# Reading the interface of a helical minibinder

The starting design is a 64-residue minibinder that rests mainly its second and third helices against the target, an iron-sulfur cluster biosynthesis family protein from an unclassified Ligilactobacillus.

Target sequence: MKLTVTAAAEEKLAKYNTPGTLFVLDFEDGVGLSKQGSGTCSFDKEFTLVIADHQTDLSDYQKQLDATYGTWYYKGYSAAFMDSDMTLTVNPRYSNLELKGNRSGLLSADLRIKDVRGKQLTPAHIEE

Starting binder sequence: MSAKEQIREYLKNMSDEEKAENAKIIILALFELLKGASGANRKEYKSAIKLSLKIFREAALAAQ

Predicted complex (target, then binder):
């Protein structure tokens, strides 16, 4: 599973990419590092880019992307909502990150960044 | 019957593999419906998406 990070996207990520930084493509299924404290889920953000390090509990993120920039992990079952070839790019008008796939097109129109380095996060539970 | 109750009823007797595939179809359909929704429908669709994601995740992990 490949991730091409464009030069423009690299520029946006450079400030986070210090030694020991790990990137996580976190599928917003209500479980994982990207959980917000609010009771509201937008679902127009199917993924969040989480900034982690080797102290972060990545036990749910055992799969690695073949990325052109940085070290990237993801939840294995979330592959069902991803493409074999993905591109992380920058929208030239709004300067937000976008995730695109070779079959699906736009996988995330506004891929937001959440930096969890130095925190201990518990997995969220989806209520019925 | 609520959307959540309909989803549970529809999926309840499926195998883990069938649940994962059908929950994914439901999730993608609900994402599309949410794009055009307003008011109370947005809340119901979000609640249904949360349930469908939970079922998908559990079924996909169990099928490994």
């Amino acid at each position: 599973m490949k991730l091409t990070v464009t030069a423009a996207a690299e520029e946006k990520l450079a400030k986070y990419n210090t030694p020991g930084t790990l990137f996580v493509l976190d599928f917003e299924d209500g479980v994982g590092l990207s959980k917000q404290g609010s009771g509201t889920c937008s679902f127009d953000k199917e993924f969040t880019l989480v900034i982690a390090d080797h102290q972060t509990d990545l036990s749910d993120y055992q799969k690695q992307l073949d990325a052109t920039y940085g070290t990237w992990y993801y939840k294995g079952y979330s592959a069902a909502f991803m493409d074999s070839d993905m591109t992380l790019t920058v929208n030239p008008r709004y300067s937000n990150l976008e995730l695109k796939g070779n079959r699906s097109g736009l996988l995330s129109a506004d891929l937001r960044i959440k930096d969890v380095r130095g925190k201990q996060l518990t997995p969220a539970h989806i209520e019925e | 019957m609520s959307a959540k109750e309909q989803i549970r009823e529809y999926l309840k007797n499926m195998s883990d593999e069938e649940k994962a595939e059908n929950a994914k179809i439901i999730i993608l359909a609900l994402f599309e419906l949410l794009k055009g929704a307003s008011g109370a429908n947005r809340k119901e669709y979000k609640s249904a998406i949360k349930l469908s994601l939970k079922i998908f995740r559990e079924a996909a992990l169990a099928a490994q």

On binder helix 2, K24, I27 and L28 gather around target F81, and K24 hydrogen-bonds to the backbone of target A80. On helix 3, F56, R57 and L61 meet target Y77. Binder F31, K46, I49, K50 and L53 surround F43 in a target loop. Salt bridges join binder R57 to target D29, and binder R8 and K54 to target E128.

All structures and binding outcomes here are computed, and none has been checked by experiment.

## K54L+R57Y

Q: What's the likely effect of K54L+R57Y?

A: Likely a large loss in binding. In the starting design, these helix 3 residues pair with target E128 and D29. Leucine and tyrosine have no positive charge to offer, which may explain why the binder can no longer be placed reliably. Neither replacement can be blamed alone.

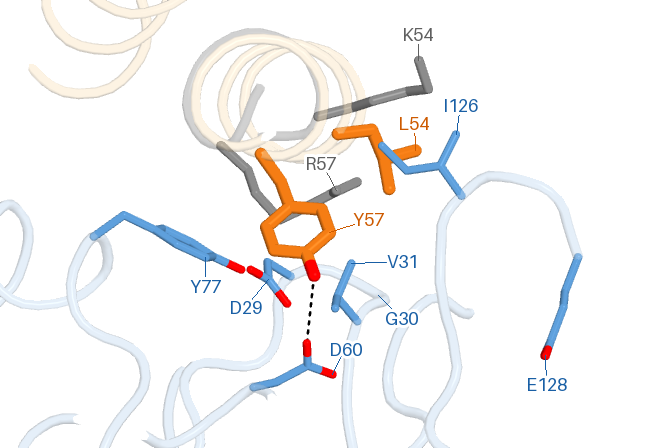
K54L+R57Y near target D29, Y77 and E128, with old side chains gray, new ones orange and target residues blue. In every panel, a dashed line is a polar contact in that particular model; some don't hold up in repeat predictions, and the text doesn't count them.

## R8K

Q: Does R8K compromise recognition of the target?

A: No, predicted recognition is about the same. Lysine keeps the charge on helix 1 but loses the salt bridge to target E128, and binder K50 leaves target C41. That bridge appears dispensable. The starting design stays.

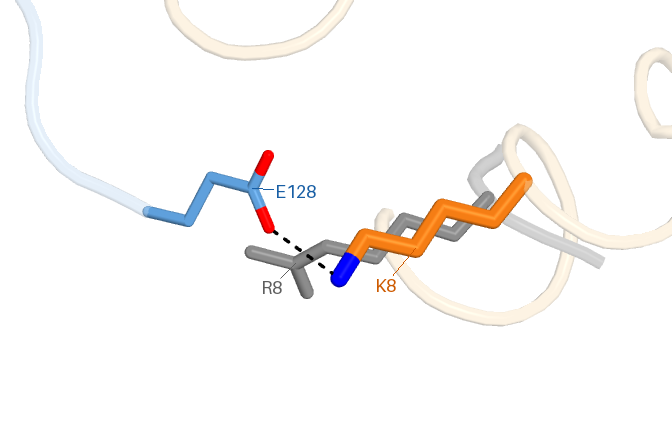
R8K beside target E128.

## K4N

Q: True or false: K4N strengthens binding to the target.

A: False; predicted binding is essentially unchanged. K4 on helix 1 only grazes target E128, and asparagine makes no lasting contact. Binder K54 also loses its bridge to E128, again suggesting that pairing with the target's last residue matters little.

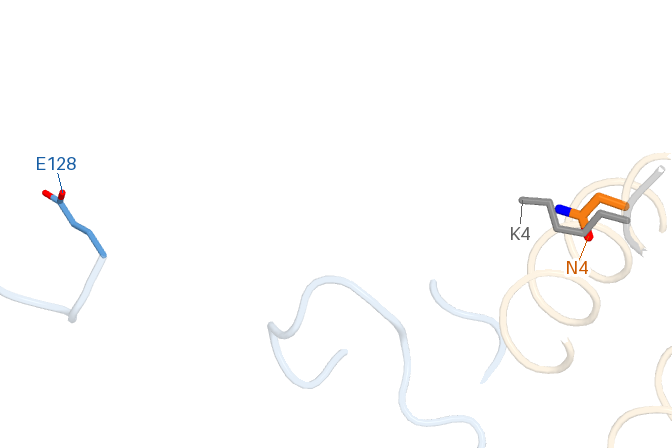
K4N beside target E128.

## F31L+K46D

Q: In what direction, if any, would F31L+K46D move binding?

A: Neither way; predicted binding stays put. Both original side chains lie against target F43. Afterwards, L31 merely brushes target F43 and E46, and D46 brushes target S42. The binder's other contacts with F43 may be enough to compensate.

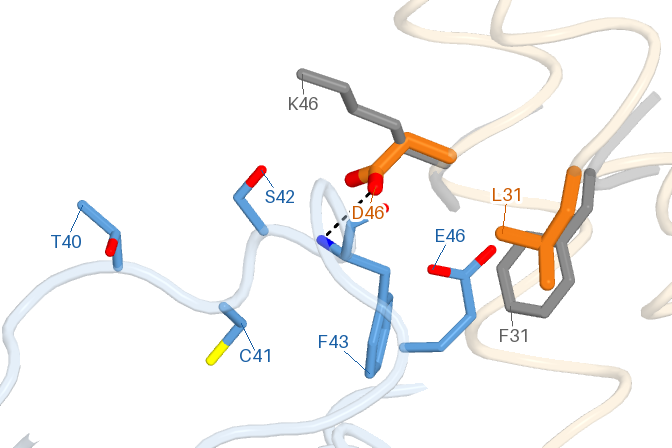
F31L+K46D with target S42, F43 and E46.

## R42S+L53Y

Q: Compared with the best design so far, does R42S+L53Y improve binding?

A: No, predicted binding declines sharply, and no dependable bound arrangement emerges. On helix 3, R42 has no regular partner, whereas L53 sits among target F27, D29 and F43. Crowding by the larger tyrosine is a plausible cause, though it is not tested alone.

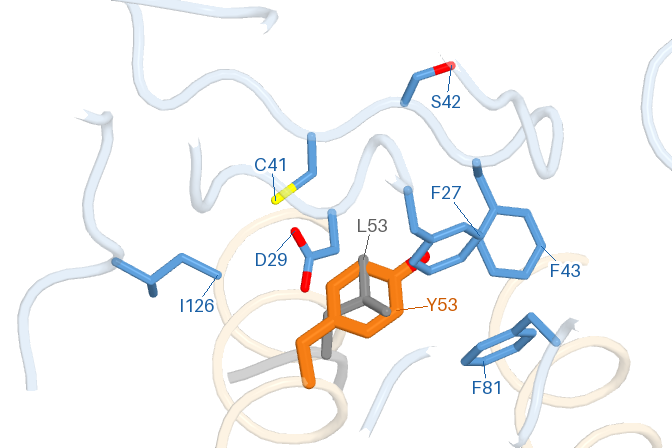
L53Y among target F27, D29 and F43.

## F31I+K46F

Q: Is F31I+K46F predicted to be the better binder?

A: No, it is predicted to be comparable. Isoleucine loosens position 31's hold on target F43, while F46 keeps touching that ring and adds target T40. Binder L34 gains contact with F43 as K50 loses it, so these exchanges may cancel out.

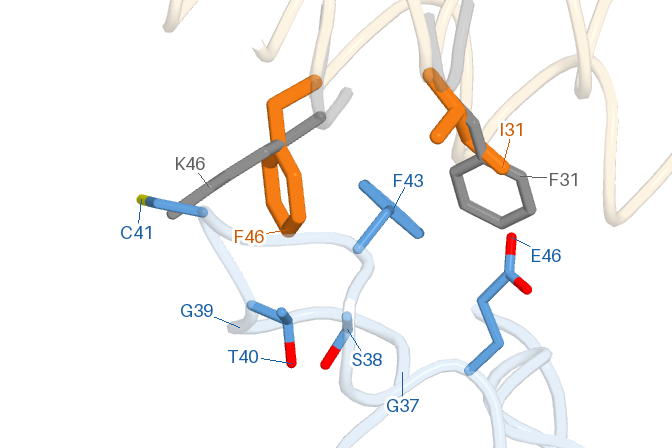
F31I+K46F with target T40, F43 and E46.

## I27Q+F31R

Q: What's the likely effect of I27Q+F31R?

A: Likely a loss in binding, with the binder's placement left uncertain. I27 and F31 on helix 2 cover target F81 and F43, respectively. A polar glutamine and a charged arginine probably suit this hydrophobic surface less well.

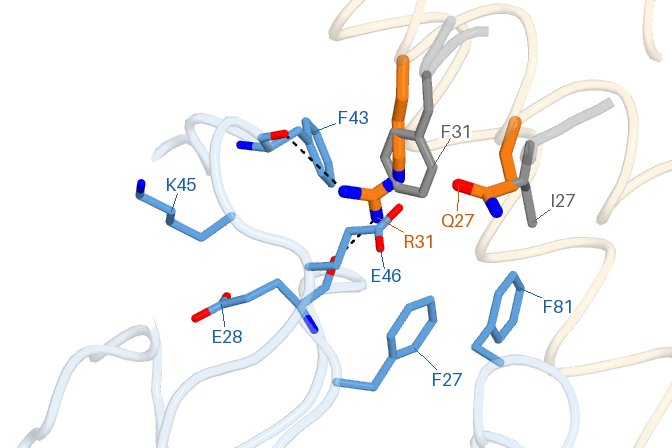
I27Q+F31R near target F43 and F81.

## L53H

Q: Does L53H compromise recognition of the target?

A: No, predicted recognition improves greatly. Histidine keeps leucine's contacts with target F27 and D29 and trades target F43 for C41. Binder L34 now reaches F43, while binder R57 exchanges its D29 salt bridge for a hydrogen bond to target Y77. A compact polar ring may suit a site that is part aromatic and part acidic. L53H is carried forward.

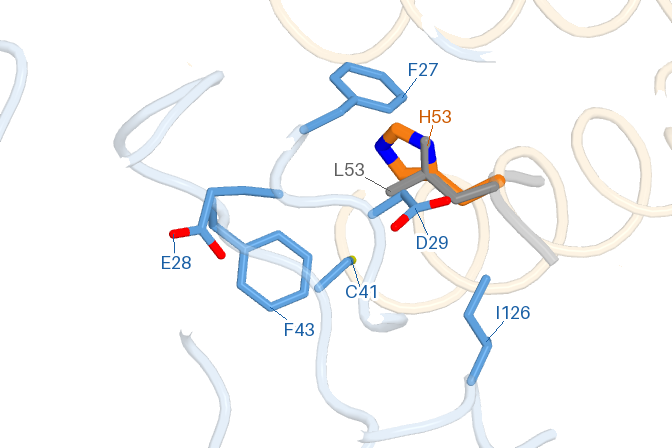
L53H among target F27, D29, C41 and F43.

## I49Y+K50F

Q: True or false: I49Y+K50F strengthens binding to the target.

A: False; predicted binding gets weaker. On helix 3, position 49 still meets target F43, but position 50 turns from target C41 and F43 toward D29, G30 and I126. Binder H53 loses target C41, and binder L61 loses target Y77. The added rings may unsettle the helix's fit, even though R57 regains its salt bridge.

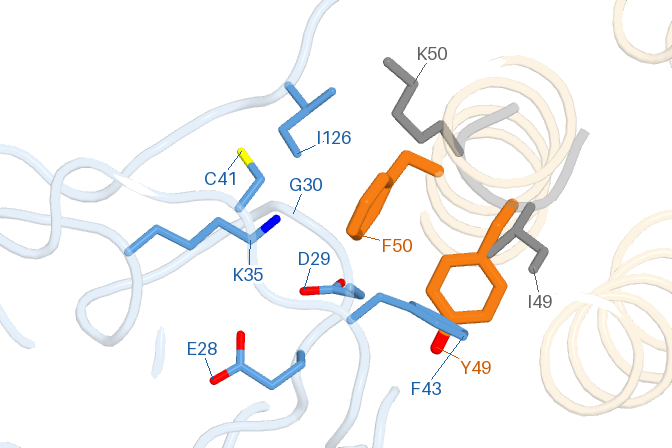
I49Y+K50F with target D29, G30, F43 and I126.

## I27K

Q: In what direction, if any, would I27K move binding?

A: Steeply downward, in the prediction. I27 lies against target F81, and with lysine there the binder finds no convincing seat. This replacement stands alone, so the loss belongs to position 27, probably because a charge intrudes on a hydrophobic contact.

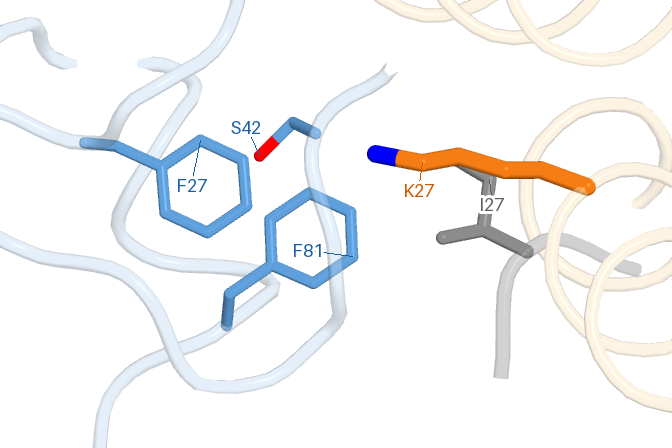
Binder I27K near target F27, S42 and F81.

## H53K+L61E

Q: Compared with the best design so far, does H53K+L61E improve binding?

A: No, predicted binding declines greatly. K53 keeps target F27 and D29, drops C41, and hydrogen-bonds to the backbone of target E28 and K45. E61 still touches target Y77, now with a charged side chain. Binder F31 and I49 both lose target F43, and the lost packing may outweigh the new hydrogen bonds.

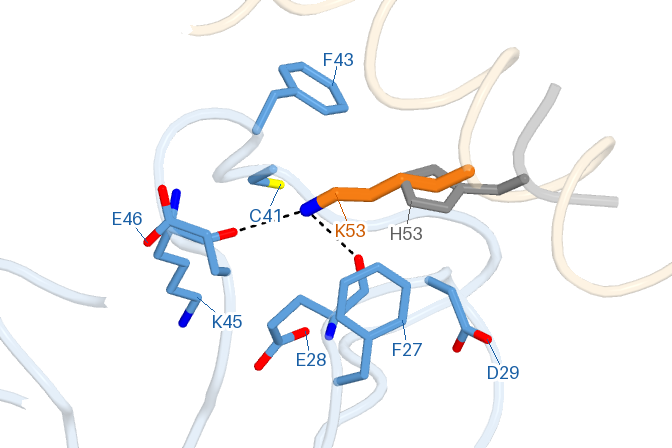
H53K with target F27, E28, D29 and K45.

## I27V+H53L

Q: Is I27V+H53L predicted to be the better binder?

A: No, it is predicted to be far worse. The smaller valine still reaches target F81. Leucine at 53 gives up target C41 for F43 and F81, and binder L34 loses F43. Undoing the earlier histidine gain is the likeliest cause, although valine may contribute.

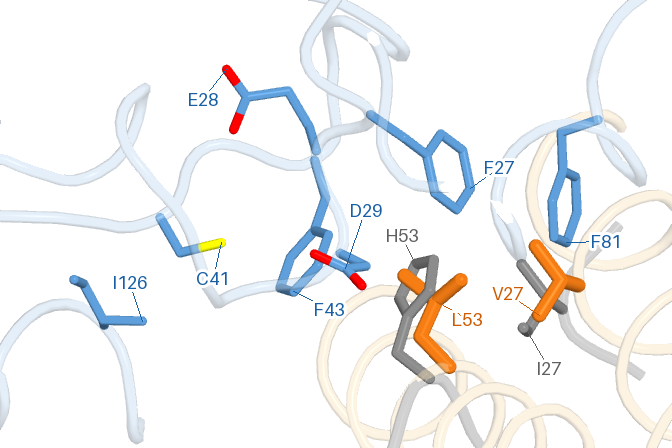
I27V+H53L with target D29, C41, F43 and F81.

## H53F+K54R

Q: What's the likely effect of H53F+K54R?

A: Likely a large loss in binding. Like leucine, F53 contacts target F43 instead of C41, while R54 loses lysine's contacts with target I126 and E128. A ring alone seems insufficient at 53, but the accompanying replacement clouds that inference.

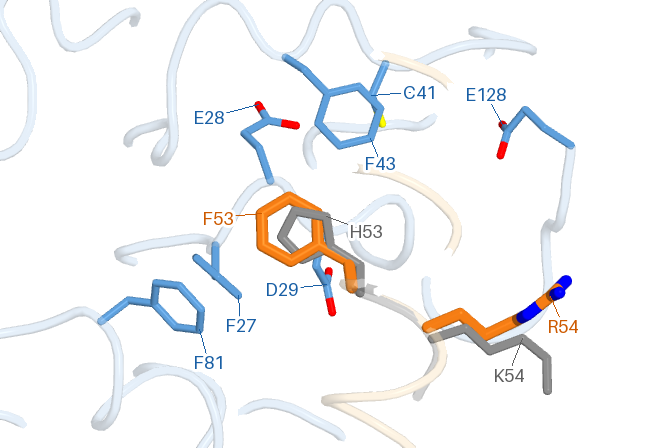
H53F+K54R with target C41, F43 and E128.

## I27F+L28F

Q: Does I27F+L28F compromise recognition of the target?

A: Yes, predicted recognition suffers badly, and no trustworthy complex emerges. Binder I27 and L28 sit side by side against target F81. Both replacements remain hydrophobic, so the trouble is probably the bulk or shape of the two rings.

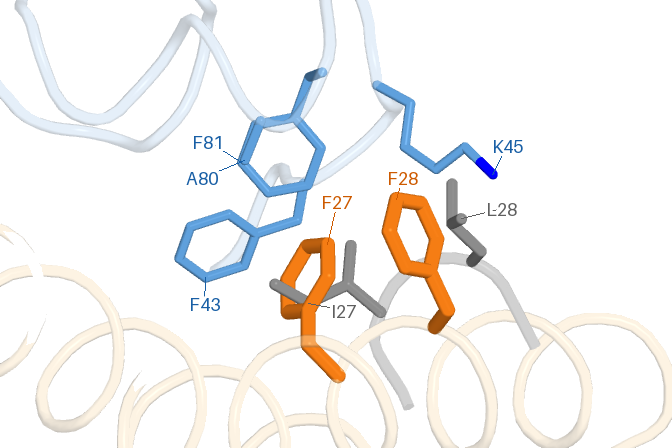
I27F+L28F near target F43, A80 and F81.

## I25E+F31Y

Q: True or false: I25E+F31Y strengthens binding to the target.

A: True, predicted binding improves. Y31 keeps phenylalanine's contact with target F43, extends to target D44 and K45, and hydrogen-bonds to the D44 backbone. Binder R57 loses its hydrogen bond to target Y77. Position 25, also on helix 2, has no lasting target partner before or after, so tyrosine's hydroxyl is the more visible explanation, though it is not isolated. Both replacements are carried forward with L53H.

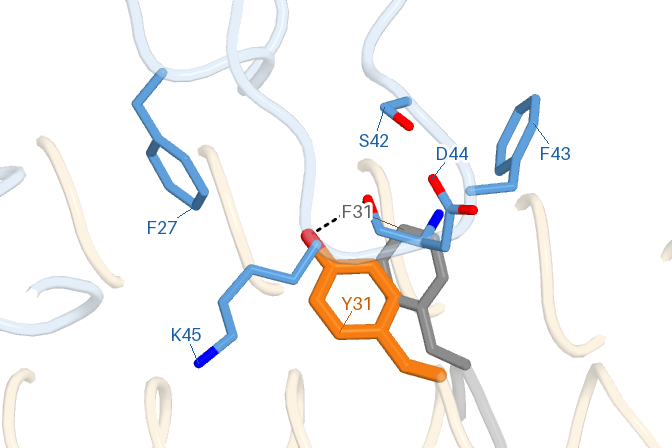
F31Y beside target F43, D44 and K45.

## I27W+R57V

Q: In what direction, if any, would I27W+R57V move binding?

A: Far downward, as modelled. In the best design so far, R57 again bridges to target D29 and touches V31 and Y77; valine reaches only target Y77 and I126. W27 spreads beyond target F81 to D29 and F43. The binder shifts, and its K24 loses the hydrogen bond to target A80. Added bulk and lost charge could both be responsible.

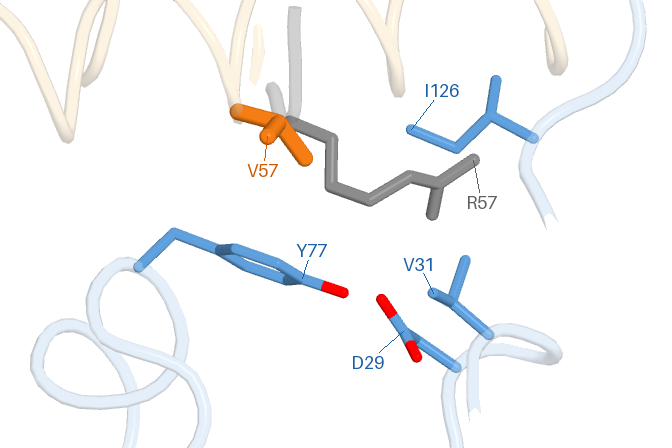
R57V with target D29, V31, Y77 and I126.

## K46F+R57M

Q: Compared with the best design so far, does K46F+R57M improve binding?

A: No, predicted binding falls sharply, and the new contacts cannot be assigned reliably. K46F, at a position touching target F43, is tolerated in the earlier pairing with F31I. Suspicion therefore falls on methionine, which has much of arginine's length but cannot form a salt bridge with target D29.

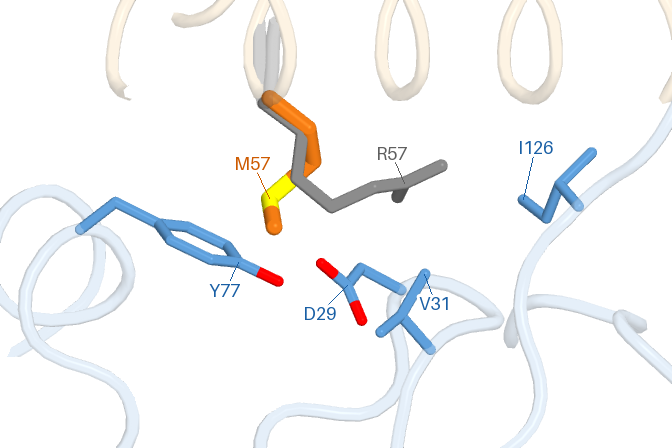
R57M laid onto the earlier design's pose, with target D29, V31 and Y77.

## L34I+E58D

Q: Is L34I+E58D predicted to be the better binder?

A: Yes, it is predicted to be better. Position 34 on helix 2 touches target F43 as either leucine or isoleucine, and position 58 on helix 3 has no consistent partner as either acid. The contacts do not explain the gain. Both replacements are kept.

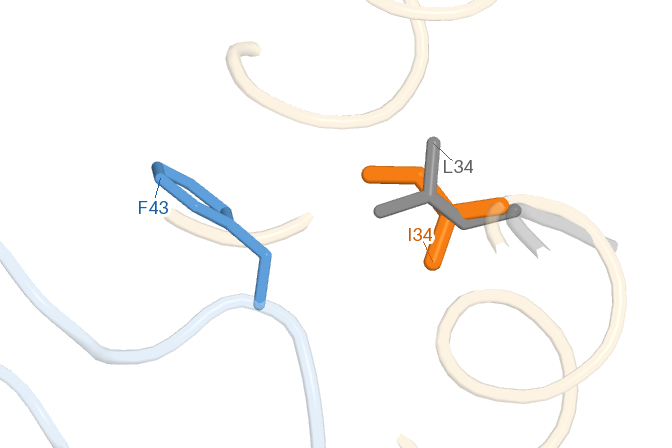
L34I beside target F43.

## The resulting design

The best design overall carries I25E+F31Y+L34I+L53H+E58D. It is predicted to bind far better than the start, with a confidently modelled interface. Its Y31 still touches target F43, D44 and K45, although the backbone hydrogen bond is no longer evident.

Final binder sequence: MSAKEQIREYLKNMSDEEKAENAKEIILALYELIKGASGANRKEYKSAIKLSHKIFRDAALAAQ

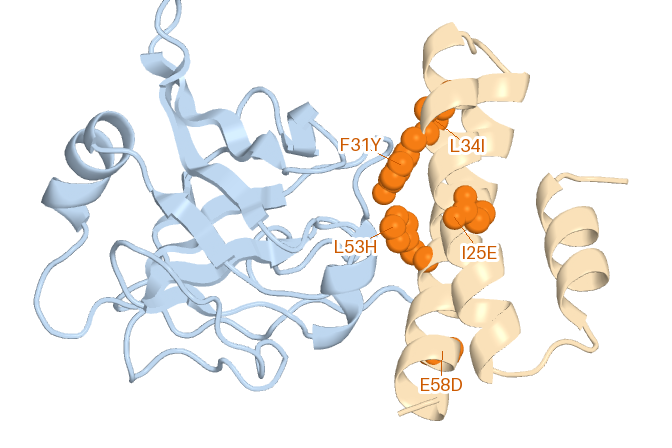
The final complex, with the target pale blue, the binder pale orange and the side chains that differ from the start as orange spheres.

## What this target wants from a binder

The predictions favor hydrophobic cover for the target's aromatic residues, with polar groups in particular places. At target F81, they favor medium-sized aliphatic side chains at binder positions 27 and 28, beside K24 and its backbone hydrogen bond. Binder F56 and L61 cover target Y77, though neither is tested alone. Around target F43, the favored binder set is Y31, I34, I49 and K50, with some latitude at positions 31 and 46.

Near target F27, D29 and C41, histidine at binder position 53 gives the clearest single predicted gain. Arginine is favored at 57, within reach of D29: every design lacking it fares far worse, although each also carries a second replacement. Salt bridges to target E128 appear optional.

The predictions argue against lysine at binder position 27. Less directly, from paired replacements, they also argue against large rings at 27, 28, 49 and 50, against tyrosine, phenylalanine or lysine at 53, and against an uncharged side chain at 57.